The target is the bacterial large ribosomal subunit protein uL29.

Target sequence: MKAADLRELKIEELKRKNKDLTEEIFNLKFQLHTGQLDSGPKIKILKKNLARVKTVACEKFGVKL

Starting antibody Fv, numbered sequentially along each chain: VH: EVQLVESGGGLVQPGGSLRLSCATSGYNFGTSAIHWMRQAPGKGLEWVAGIIPRNLRTSHNQRFMDRFTISVDKSTSTAYMQMNSLRAEDTAVYYCARSDVQRYGRPIIKFAVWGQGTLVTVSS VL: DIQMTQSPSSLSASVGDRVTITCRASQDVYGFLNWYQQKPGKAPKLLIYYTDSLHSGVPSRFSGSGSGTDYTLTISSLQPEDFATYYCQQLDESPYTFGQGTKVEIK

In silico complex, binder last:
Amino acid sequence: MKAADLRELKIEELKRKNKDLTEEIFNLKFQLHTGQLDSGPKIKILKKNLARVKTVACEKFGVKL
Amino acid sequence: EVQLVESGGGLVQPGGSLRLSCATSGYNFGTSAIHWMRQAPGKGLEWVAGIIPRNLRTSHNQRFMDRFTISVDKSTSTAYMQMNSLRAEDTAVYYCARSDVQRYGRPIIKFAVWGQGTLVTVSS
Amino acid sequence: DIQMTQSPSSLSASVGDRVTITCRASQDVYGFLNWYQQKPGKAPKLLIYYTDSLHSGVPSRFSGSGSGTDYTLTISSLQPEDFATYYCQQLDESPYTFGQGTKVEIK
Repeated sequence: MKAADLRELKIEELKRKNKDLTEEIFNLKFQLHTGQLDSGPKIKILKKNLARVKTVACEKFGVKL
Repeated sequence: EVQLVESGGGLVQPGGSLRLSCATSGYNFGTSAIHWMRQAPGKGLEWVAGIIPRNLRTSHNQRFMDRFTISVDKSTSTAYMQMNSLRAEDTAVYYCARSDVQRYGRPIIKFAVWGQGTLVTVSS
Repeated sequence: DIQMTQSPSSLSASVGDRVTITCRASQDVYGFLNWYQQKPGKAPKLLIYYTDSLHSGVPSRFSGSGSGTDYTLTISSLQPEDFATYYCQQLDESPYTFGQGTKVEIK
């Protein structure tokens, strides 16, 4: 997920991505902690993507997600 | 009723070893991770390690990884912590706790069920 | 490692007082923050999980809030049984670190 692509999004699209990434991180943590899958590496990637979404929302729209 | 009971604590000399046990009952042992915490006298809590019985995946506090090893015996529903090369600073009450699955399937670790603790004293 | 800093380290309060305890993480913990109560000689008792979810059987005078690095436990009207030490714990990344504790004492 590239920051440039995120900067083209409207605030409502950034809010949706924030929600979707947060939910995906939750589901992967469930899988990790119940021993179903080794989700650690994917969680790290999603956290980086979530941080980028929050940064763009703050910088472009002044919104704290 | 879910119960966790620690045992195996005691007095040991520096450099010695102990194996702590966490006997569990009242739930399906394979469904929840078991974690170890400790608390030195008059001090705060410290997370030591955790193990998922389903796949034997472990996580360790790096401070202890070379000296403390965790394991399970599924046939007896018991978790273990082998502590080697013990030092005075390892003197603490050691707790085991079960991690719970959240009601709505969200991946939240919560430690609602703890044992009573077992005291380890490392002194010459 | 994620460092957890609680404030205050201790406080004195009277029955009926509103008590607020804060916990600051050295990095975002994404709401994976639990609160425990511990009385002398006893194992910790879970109060709040995932920032603001009240554990079963915990009185409604306990509440949690916060986000990012800053989290708060509030006791709306302190009761005699609430004199204890309180700990926060982050559960985002191992090692799953605790705050140093906040002792709540009778004034």

All structures and binding outcomes here are computed predictions, and none has been checked by experiment.

Is H:Q102N + H:P107G a gain or a loss for binding? (H: and L: mark the antibody's heavy and light chains, and residues without a prefix belong to the target.)

Result: A predicted gain. In CDR-H3, H:Pro107 rests against Phe26, whereas glycine only grazes Phe26, Lys29, Phe30 and His33. H:Asn102 brushes Phe30 where glutamine had no steady contact, and H:Arg54 loses its packing on Gln36. Removing the rigid proline may let the loop settle better, but neither mutation can be credited alone. Both enter the parent sequence, the best design so far.

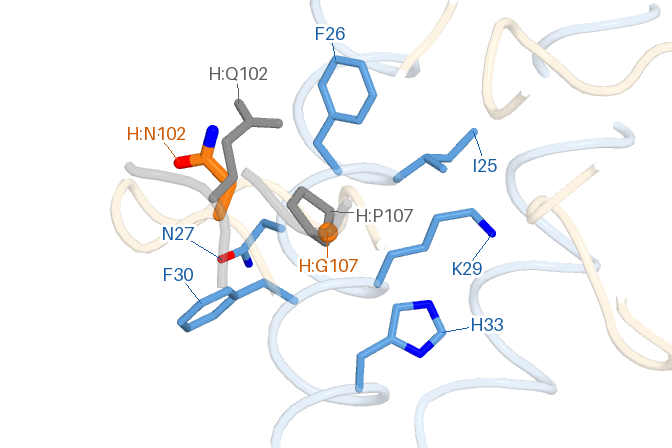
H:P107G and H:Q102N near target Phe26, Lys29, Phe30 and His33, with old side chains in gray, new ones in orange and target residues in blue. Throughout, dashed lines are the polar contacts of just the one model drawn; the text follows the consensus of the predictions, so the two can differ.

If the binder carried L:D92Q, would its binding get stronger?

Result: No, it is predicted to weaken sharply. L:Asp92 in CDR-L3 forms salt bridges with Lys29 and Lys47, plus a backbone hydrogen bond to Lys29. With glutamine, the antibody cannot be placed reliably on the target, probably because a neutral amide cannot balance those positive charges. The parent sequence keeps aspartate.

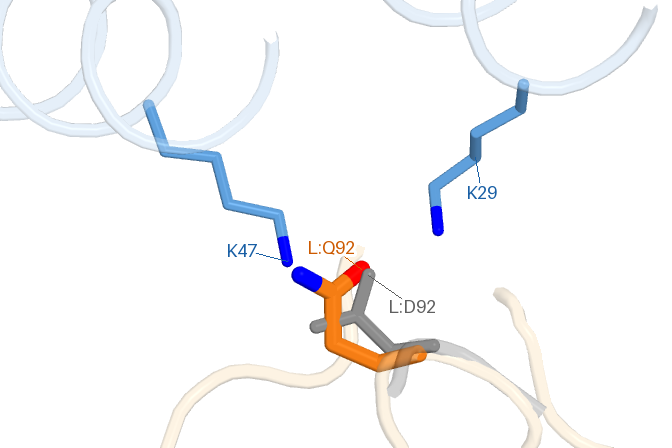
L:D92Q laid onto the parent's pose, beside target Lys29 and Lys47.

Can H:K110G be regarded as beneficial for engaging the target?

Result: Yes, it is modelled as beneficial, and it is kept. Neither residue at this CDR-H3 position holds a steady target contact. Nearby, however, H:Arg106 now packs against Phe30 and H:Ile108 against Lys29 and His33, while CDR-H2 gives up some packing on Leu32, His33 and Gly35. The benefit looks indirect, perhaps because glycine lets the loop bend differently.

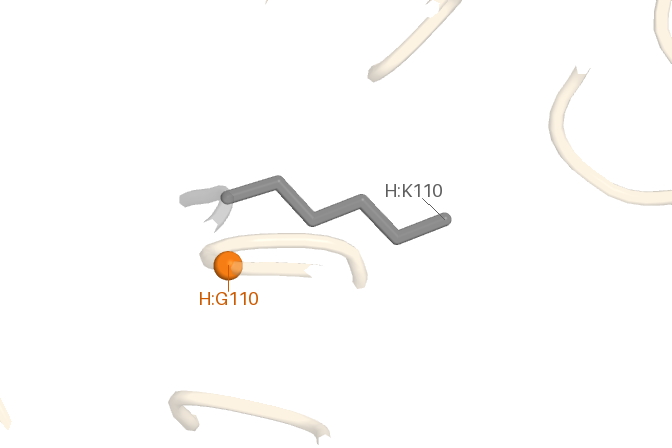
H:K110G, with no target residue close enough to be drawn.

Suppose L:Y30L + L:F32L goes in. What happens to binding?

Result: Predicted binding drops steeply, and the pair is discarded. In the parent's CDR-L1, L:Tyr30 lies against Lys47 and Leu50, and L:Phe32 against Phe26 and Lys29. The double leucine design has no dependable bound arrangement. Leucine is hydrophobic but lacks a broad, flat ring, which suggests that shape matters at one or both positions.

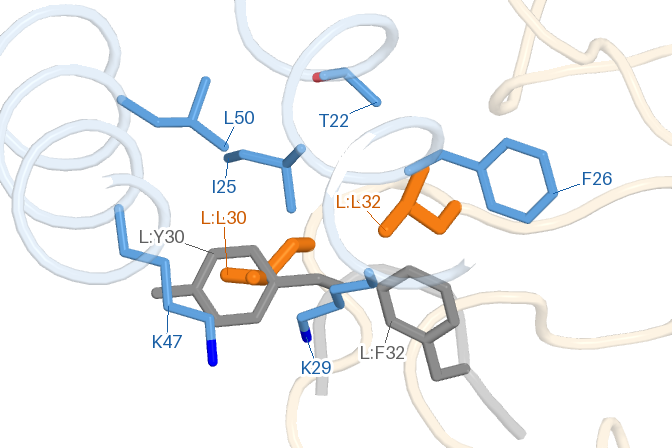
L:Y30L and L:F32L with target Ile25, Phe26, Lys29, Lys47 and Leu50.

Does H:S99L lose or gain affinity relative to the parent sequence?

Result: It gains predicted affinity. H:Ser99 in CDR-H3 has no lasting contact with the target, but leucine reaches His33, and H:Ile52 regains its own contact with that residue. The larger nonpolar side chain plausibly helps enclose the histidine ring. Leucine carries forward.

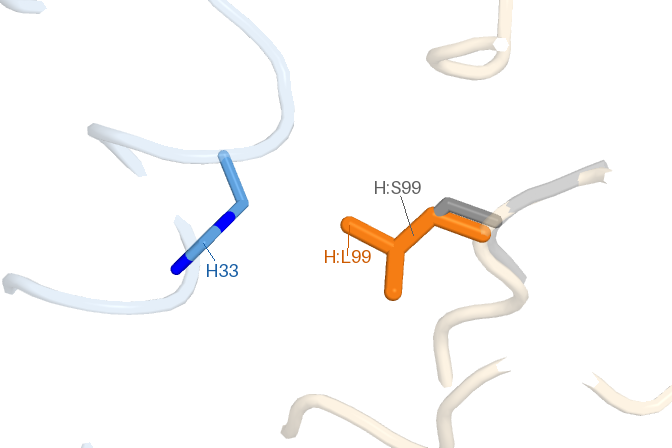
H:S99L beside target His33.

Would you call H:G107M + L:D92Y a gain or a loss?

Result: A large computed loss, so neither is kept. The parent's H:Gly107 skims Phe26 and Phe30, while L:Asp92 pairs with Lys29 and Lys47. No trustworthy pose emerges for the new design. Losing the negative charge could be enough, as L:D92Q suggests, so methionine's share is unknown.

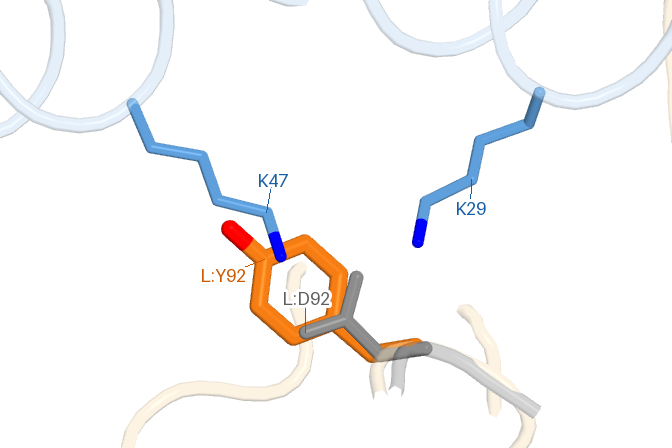
L:D92Y overlaid on the parent's pose, with target Lys29 and Lys47.

With H:I108N, would the antibody hold the target more tightly?

Result: No, binding is expected to weaken. H:Ile108 packs against Lys29 and His33, whereas asparagine only brushes Phe26. Other CDR-H3 contacts shift: H:Arg103 hydrogen-bonds to Asn27 and takes over from H:Arg106 on Phe30, and H:Ile109 meets Lys29. These additions apparently cannot make up for the lost nonpolar packing, and the parent sequence stands.

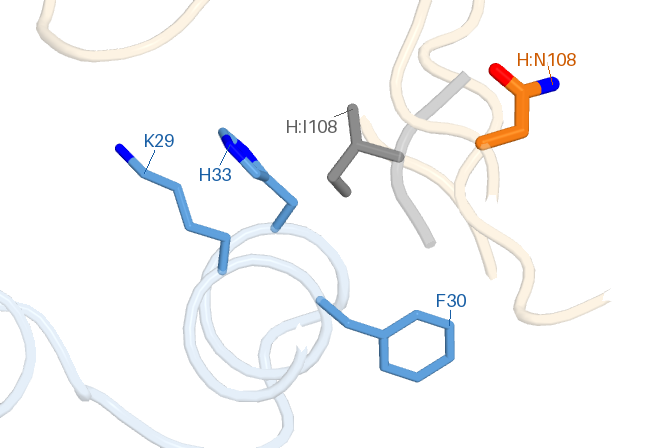
H:I108N with target Lys29, Phe30 and His33.

Does H:L99D benefit engagement of the target?

Result: No, it makes little predicted difference. Aspartate replaces leucine's packing on His33 with a hydrogen bond, and H:Ile52 loses its contact with that residue. Histidine can take either polar or nonpolar partners, so the exchange may roughly balance. Leucine stays in the parent sequence.

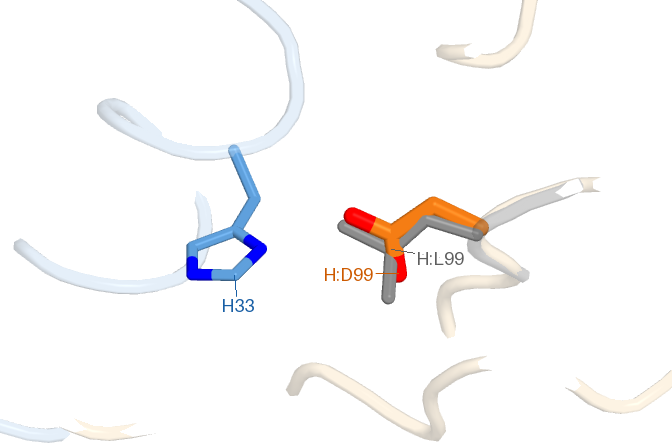
H:L99D next to target His33.

What happens to binding when H:N102Q + L:D92N is introduced?

Result: Modelled binding decreases greatly, and both mutations are dropped. H:Asn102 has only a glancing contact with Phe30 to lose, while L:Asp92 has its salt bridges to Lys29 and Lys47. The new complex cannot be modelled with confidence. Asparagine keeps aspartate's size without its charge, which again points to electrostatics, though the heavy-chain reversion may contribute.

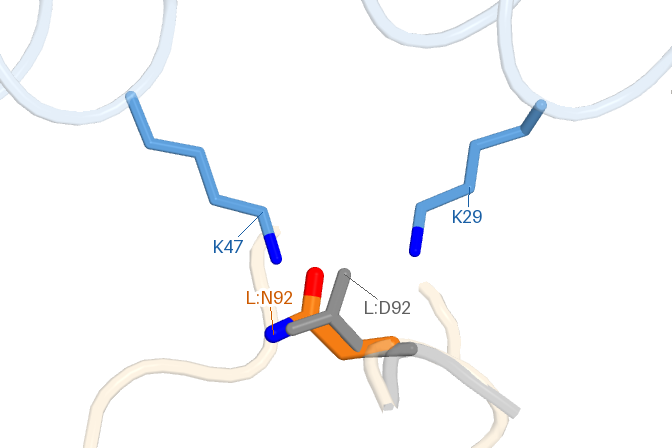
L:D92N placed on the parent's pose, near target Lys29 and Lys47.

Does affinity rise or fall with H:I52T + L:F32I?

Result: Predicted affinity falls a long way. In CDR-H2, H:Thr52 keeps isoleucine's contact with Gly35 but loses His33. L:Ile32 keeps phenylalanine's contact with Lys29 but loses Ile25 and Phe26. Salt bridges from H:Arg57 to Asp38 and L:Asp28 to Lys54 also disappear, although H:Asn55 gains hydrogen bonds to Asp38 and the Gly35 backbone. The smaller side chains seem to cover too little surface, but their effects cannot be separated. Neither is retained.

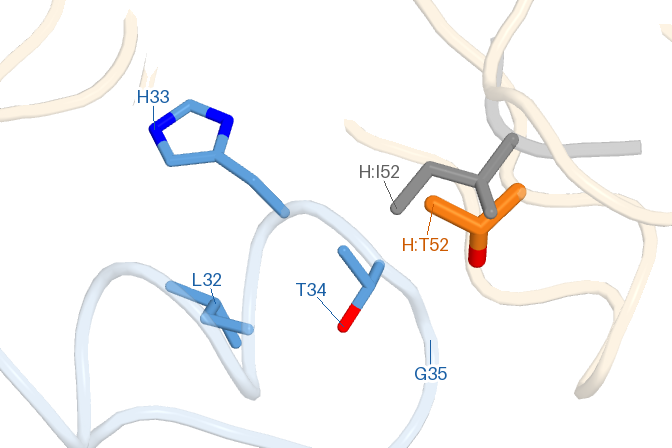
H:I52T with target Leu32, His33, Thr34 and Gly35.

Is L:F32K a gain or a loss for binding?

Result: A heavy predicted loss. L:Phe32 sits against Ile25, Phe26 and Lys29, and the lysine design finds no convincing way to sit on the target. A flexible, positive side chain is probably a poor match for a nonpolar patch bordered by a target lysine. Phenylalanine remains.

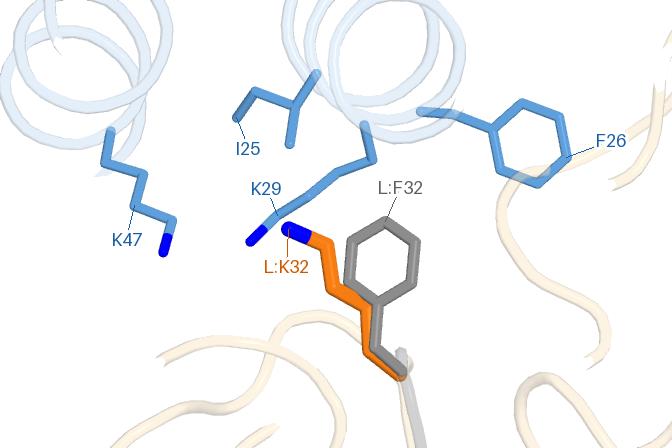
L:F32K laid onto the parent's pose, among target Ile25, Phe26, Lys29 and Lys47.

If the binder carried H:R103Y + H:I108V, would binding strengthen?

Result: Yes, it is predicted to strengthen. H:Arg103 only skims Phe30, Thr34 and Gln36, whereas tyrosine settles against Phe30 and Thr34. H:Val108 preserves isoleucine's contacts with Lys29 and His33. An aromatic ring is a natural partner for Phe30, but this design alone cannot divide the credit. Both mutations join the parent sequence.

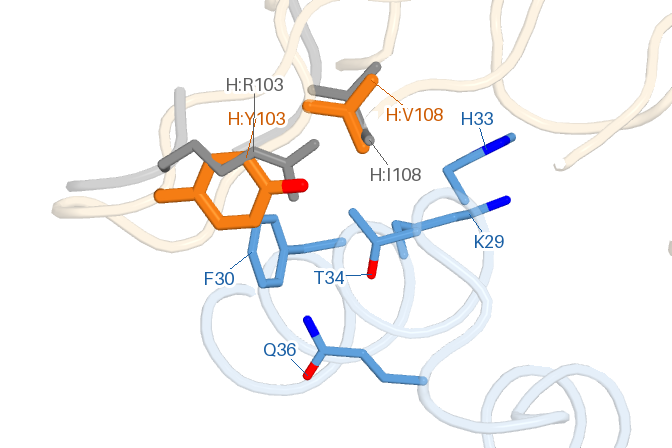
H:I108V and H:R103Y with target Lys29, Phe30, His33, Thr34 and Gln36.

Can H:I52F + H:V108I be counted as beneficial?

Result: No, it is modelled as detrimental and is set aside. H:Phe52 contacts Thr34 and Gly35, where isoleucine contacts His33 and Gly35. H:Ile108 adds Phe30 to valine's partners, and L:Leu91 gains a backbone hydrogen bond to His33. However, H:Arg54 leaves Gly35, and L:Asp28 loses its salt bridge with Lys54. The extra bulk may shift the overall fit.

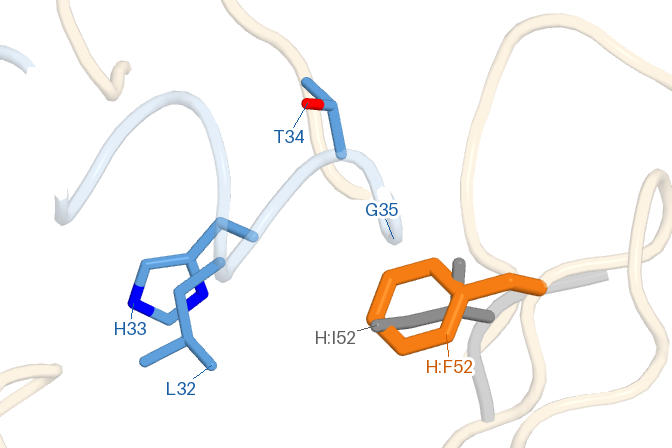
H:I52F beside target Leu32, His33, Thr34 and Gly35.

Suppose H:V108I goes in alone. What happens to binding?

Result: Computed binding decreases, so valine stays. Both side chains rest on Lys29 and His33, and the contacts do not explain the difference. This reversion does show that the predictions prefer valine when H:Tyr103 is present, and that the previous loss cannot simply be blamed on H:Phe52.

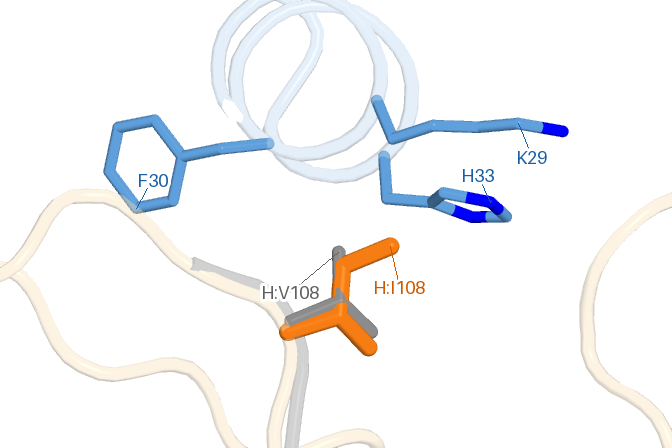
H:V108I near target Lys29, Phe30 and His33.

Does L:Y96R lose or gain affinity against the parent sequence?

Result: It loses predicted affinity and is not kept. L:Tyr96 in CDR-L3 leans on His33, while arginine hardly reaches it. The tyrosine ring likely gives histidine a firmer surface than a long, mobile, charged side chain can.

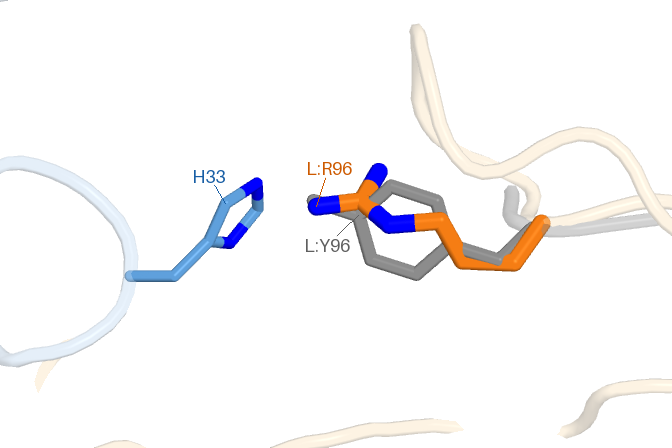
L:Y96R beside target His33.

Is H:G107L + L:L91E a gain or a loss, in your view?

Result: A large predicted loss. H:Leu107 packs against Phe30 and His33, where glycine lightly touches Phe26 and Phe30. In CDR-L3, L:Glu91 turns leucine's faint contacts into a backbone hydrogen bond to Lys29 and packing on His33. H:Ile109 also gains Phe26, but H:Val101 loses Phe30 and Thr34, and H:Tyr103 loses Phe30. The new contacts appear to displace more useful ones, and the parent sequence is unchanged.

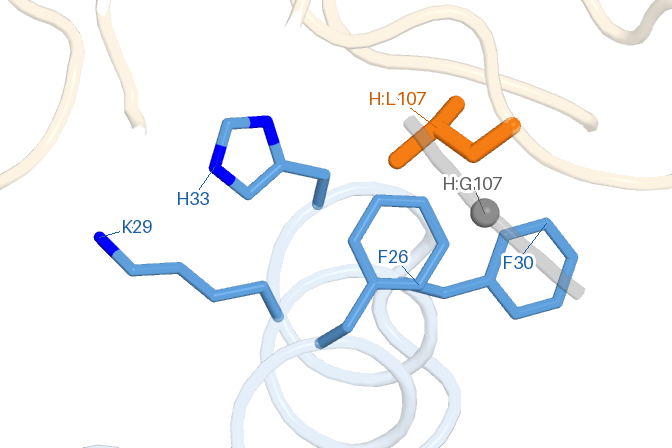
H:G107L with target Phe26, Lys29, Phe30 and His33.

Would H:G107L by itself make binding stronger?

Result: No, binding is expected to be much weaker. Leucine now lies against Phe26, which glycine only grazes. Meanwhile H:Val108 trades Lys29 for Phe30, H:Ile52 trades His33 for Thr34, and H:Arg54 loses Gly35. Leucine is therefore costly even without L:L91E, perhaps because the loop needs glycine's small size or backbone freedom. Glycine is retained.

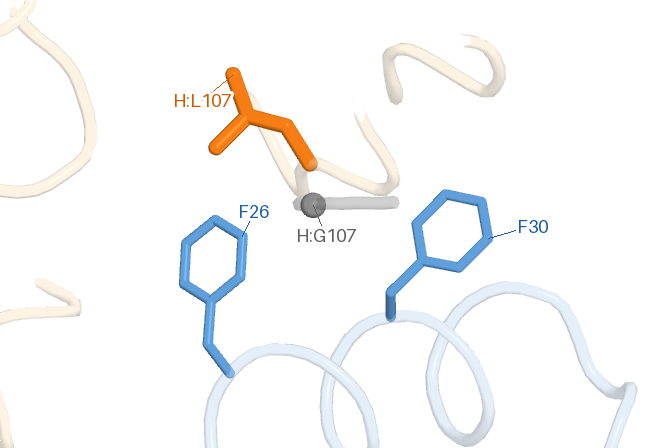
H:G107L near target Phe26 and Phe30.

The best design overall carries H:S99L + H:Q102N + H:R103Y + H:P107G + H:I108V + H:K110G, all in CDR-H3. It is predicted to bind far better than the starting antibody, and its interface is modelled with confidence.

Final sequence: VH: EVQLVESGGGLVQPGGSLRLSCATSGYNFGTSAIHWMRQAPGKGLEWVAGIIPRNLRTSHNQRFMDRFTISVDKSTSTAYMQMNSLRAEDTAVYYCARLDVNYYGRGVIGFAVWGQGTLVTVSS VL: DIQMTQSPSSLSASVGDRVTITCRASQDVYGFLNWYQQKPGKAPKLLIYYTDSLHSGVPSRFSGSGSGTDYTLTISSLQPEDFATYYCQQLDESPYTFGQGTKVEIK

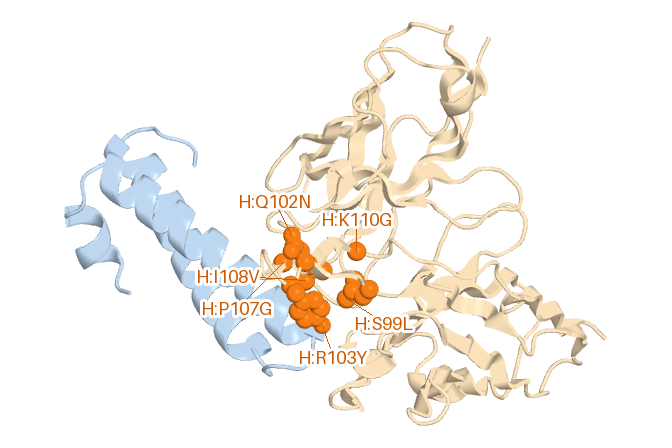
The whole final complex, with the target in pale blue, the binder in pale orange and side chains that differ from the start as orange spheres.

Against uL29, the predictions favor a light chain that meets the target's lysines with acids and its nonpolar helical surface with rings. The clearest requirement is L:Asp92, facing Lys29 and Lys47. L:Glu93 and L:Asp28 add salt bridges to Lys47 and Lys54, though neither is tested by mutation. L:Phe32 covers Ile25, Phe26 and Lys29, and L:Tyr96 supports His33. L:Tyr30 lies on Lys47 and Leu50, but its own contribution is not isolated.

In the heavy chain, they favor closely fitted packing: H:Val101 and H:Tyr103 on Phe30 and Thr34, a compact H:Val108 on Lys29 and His33, and H:Ile52 on His33 and Gly35. Position H:99 can engage His33 about equally well with leucine or aspartate. Glycines at H:107 and H:110 seem to help their neighbors fit.

The changes to avoid are neutralizing L:Asp92, replacing the rings at L:32 or L:96, putting isoleucine or asparagine at H:108, and adding bulk at H:107. A new contact is worth judging by what it displaces, since several designs gain contacts and still lose predicted affinity.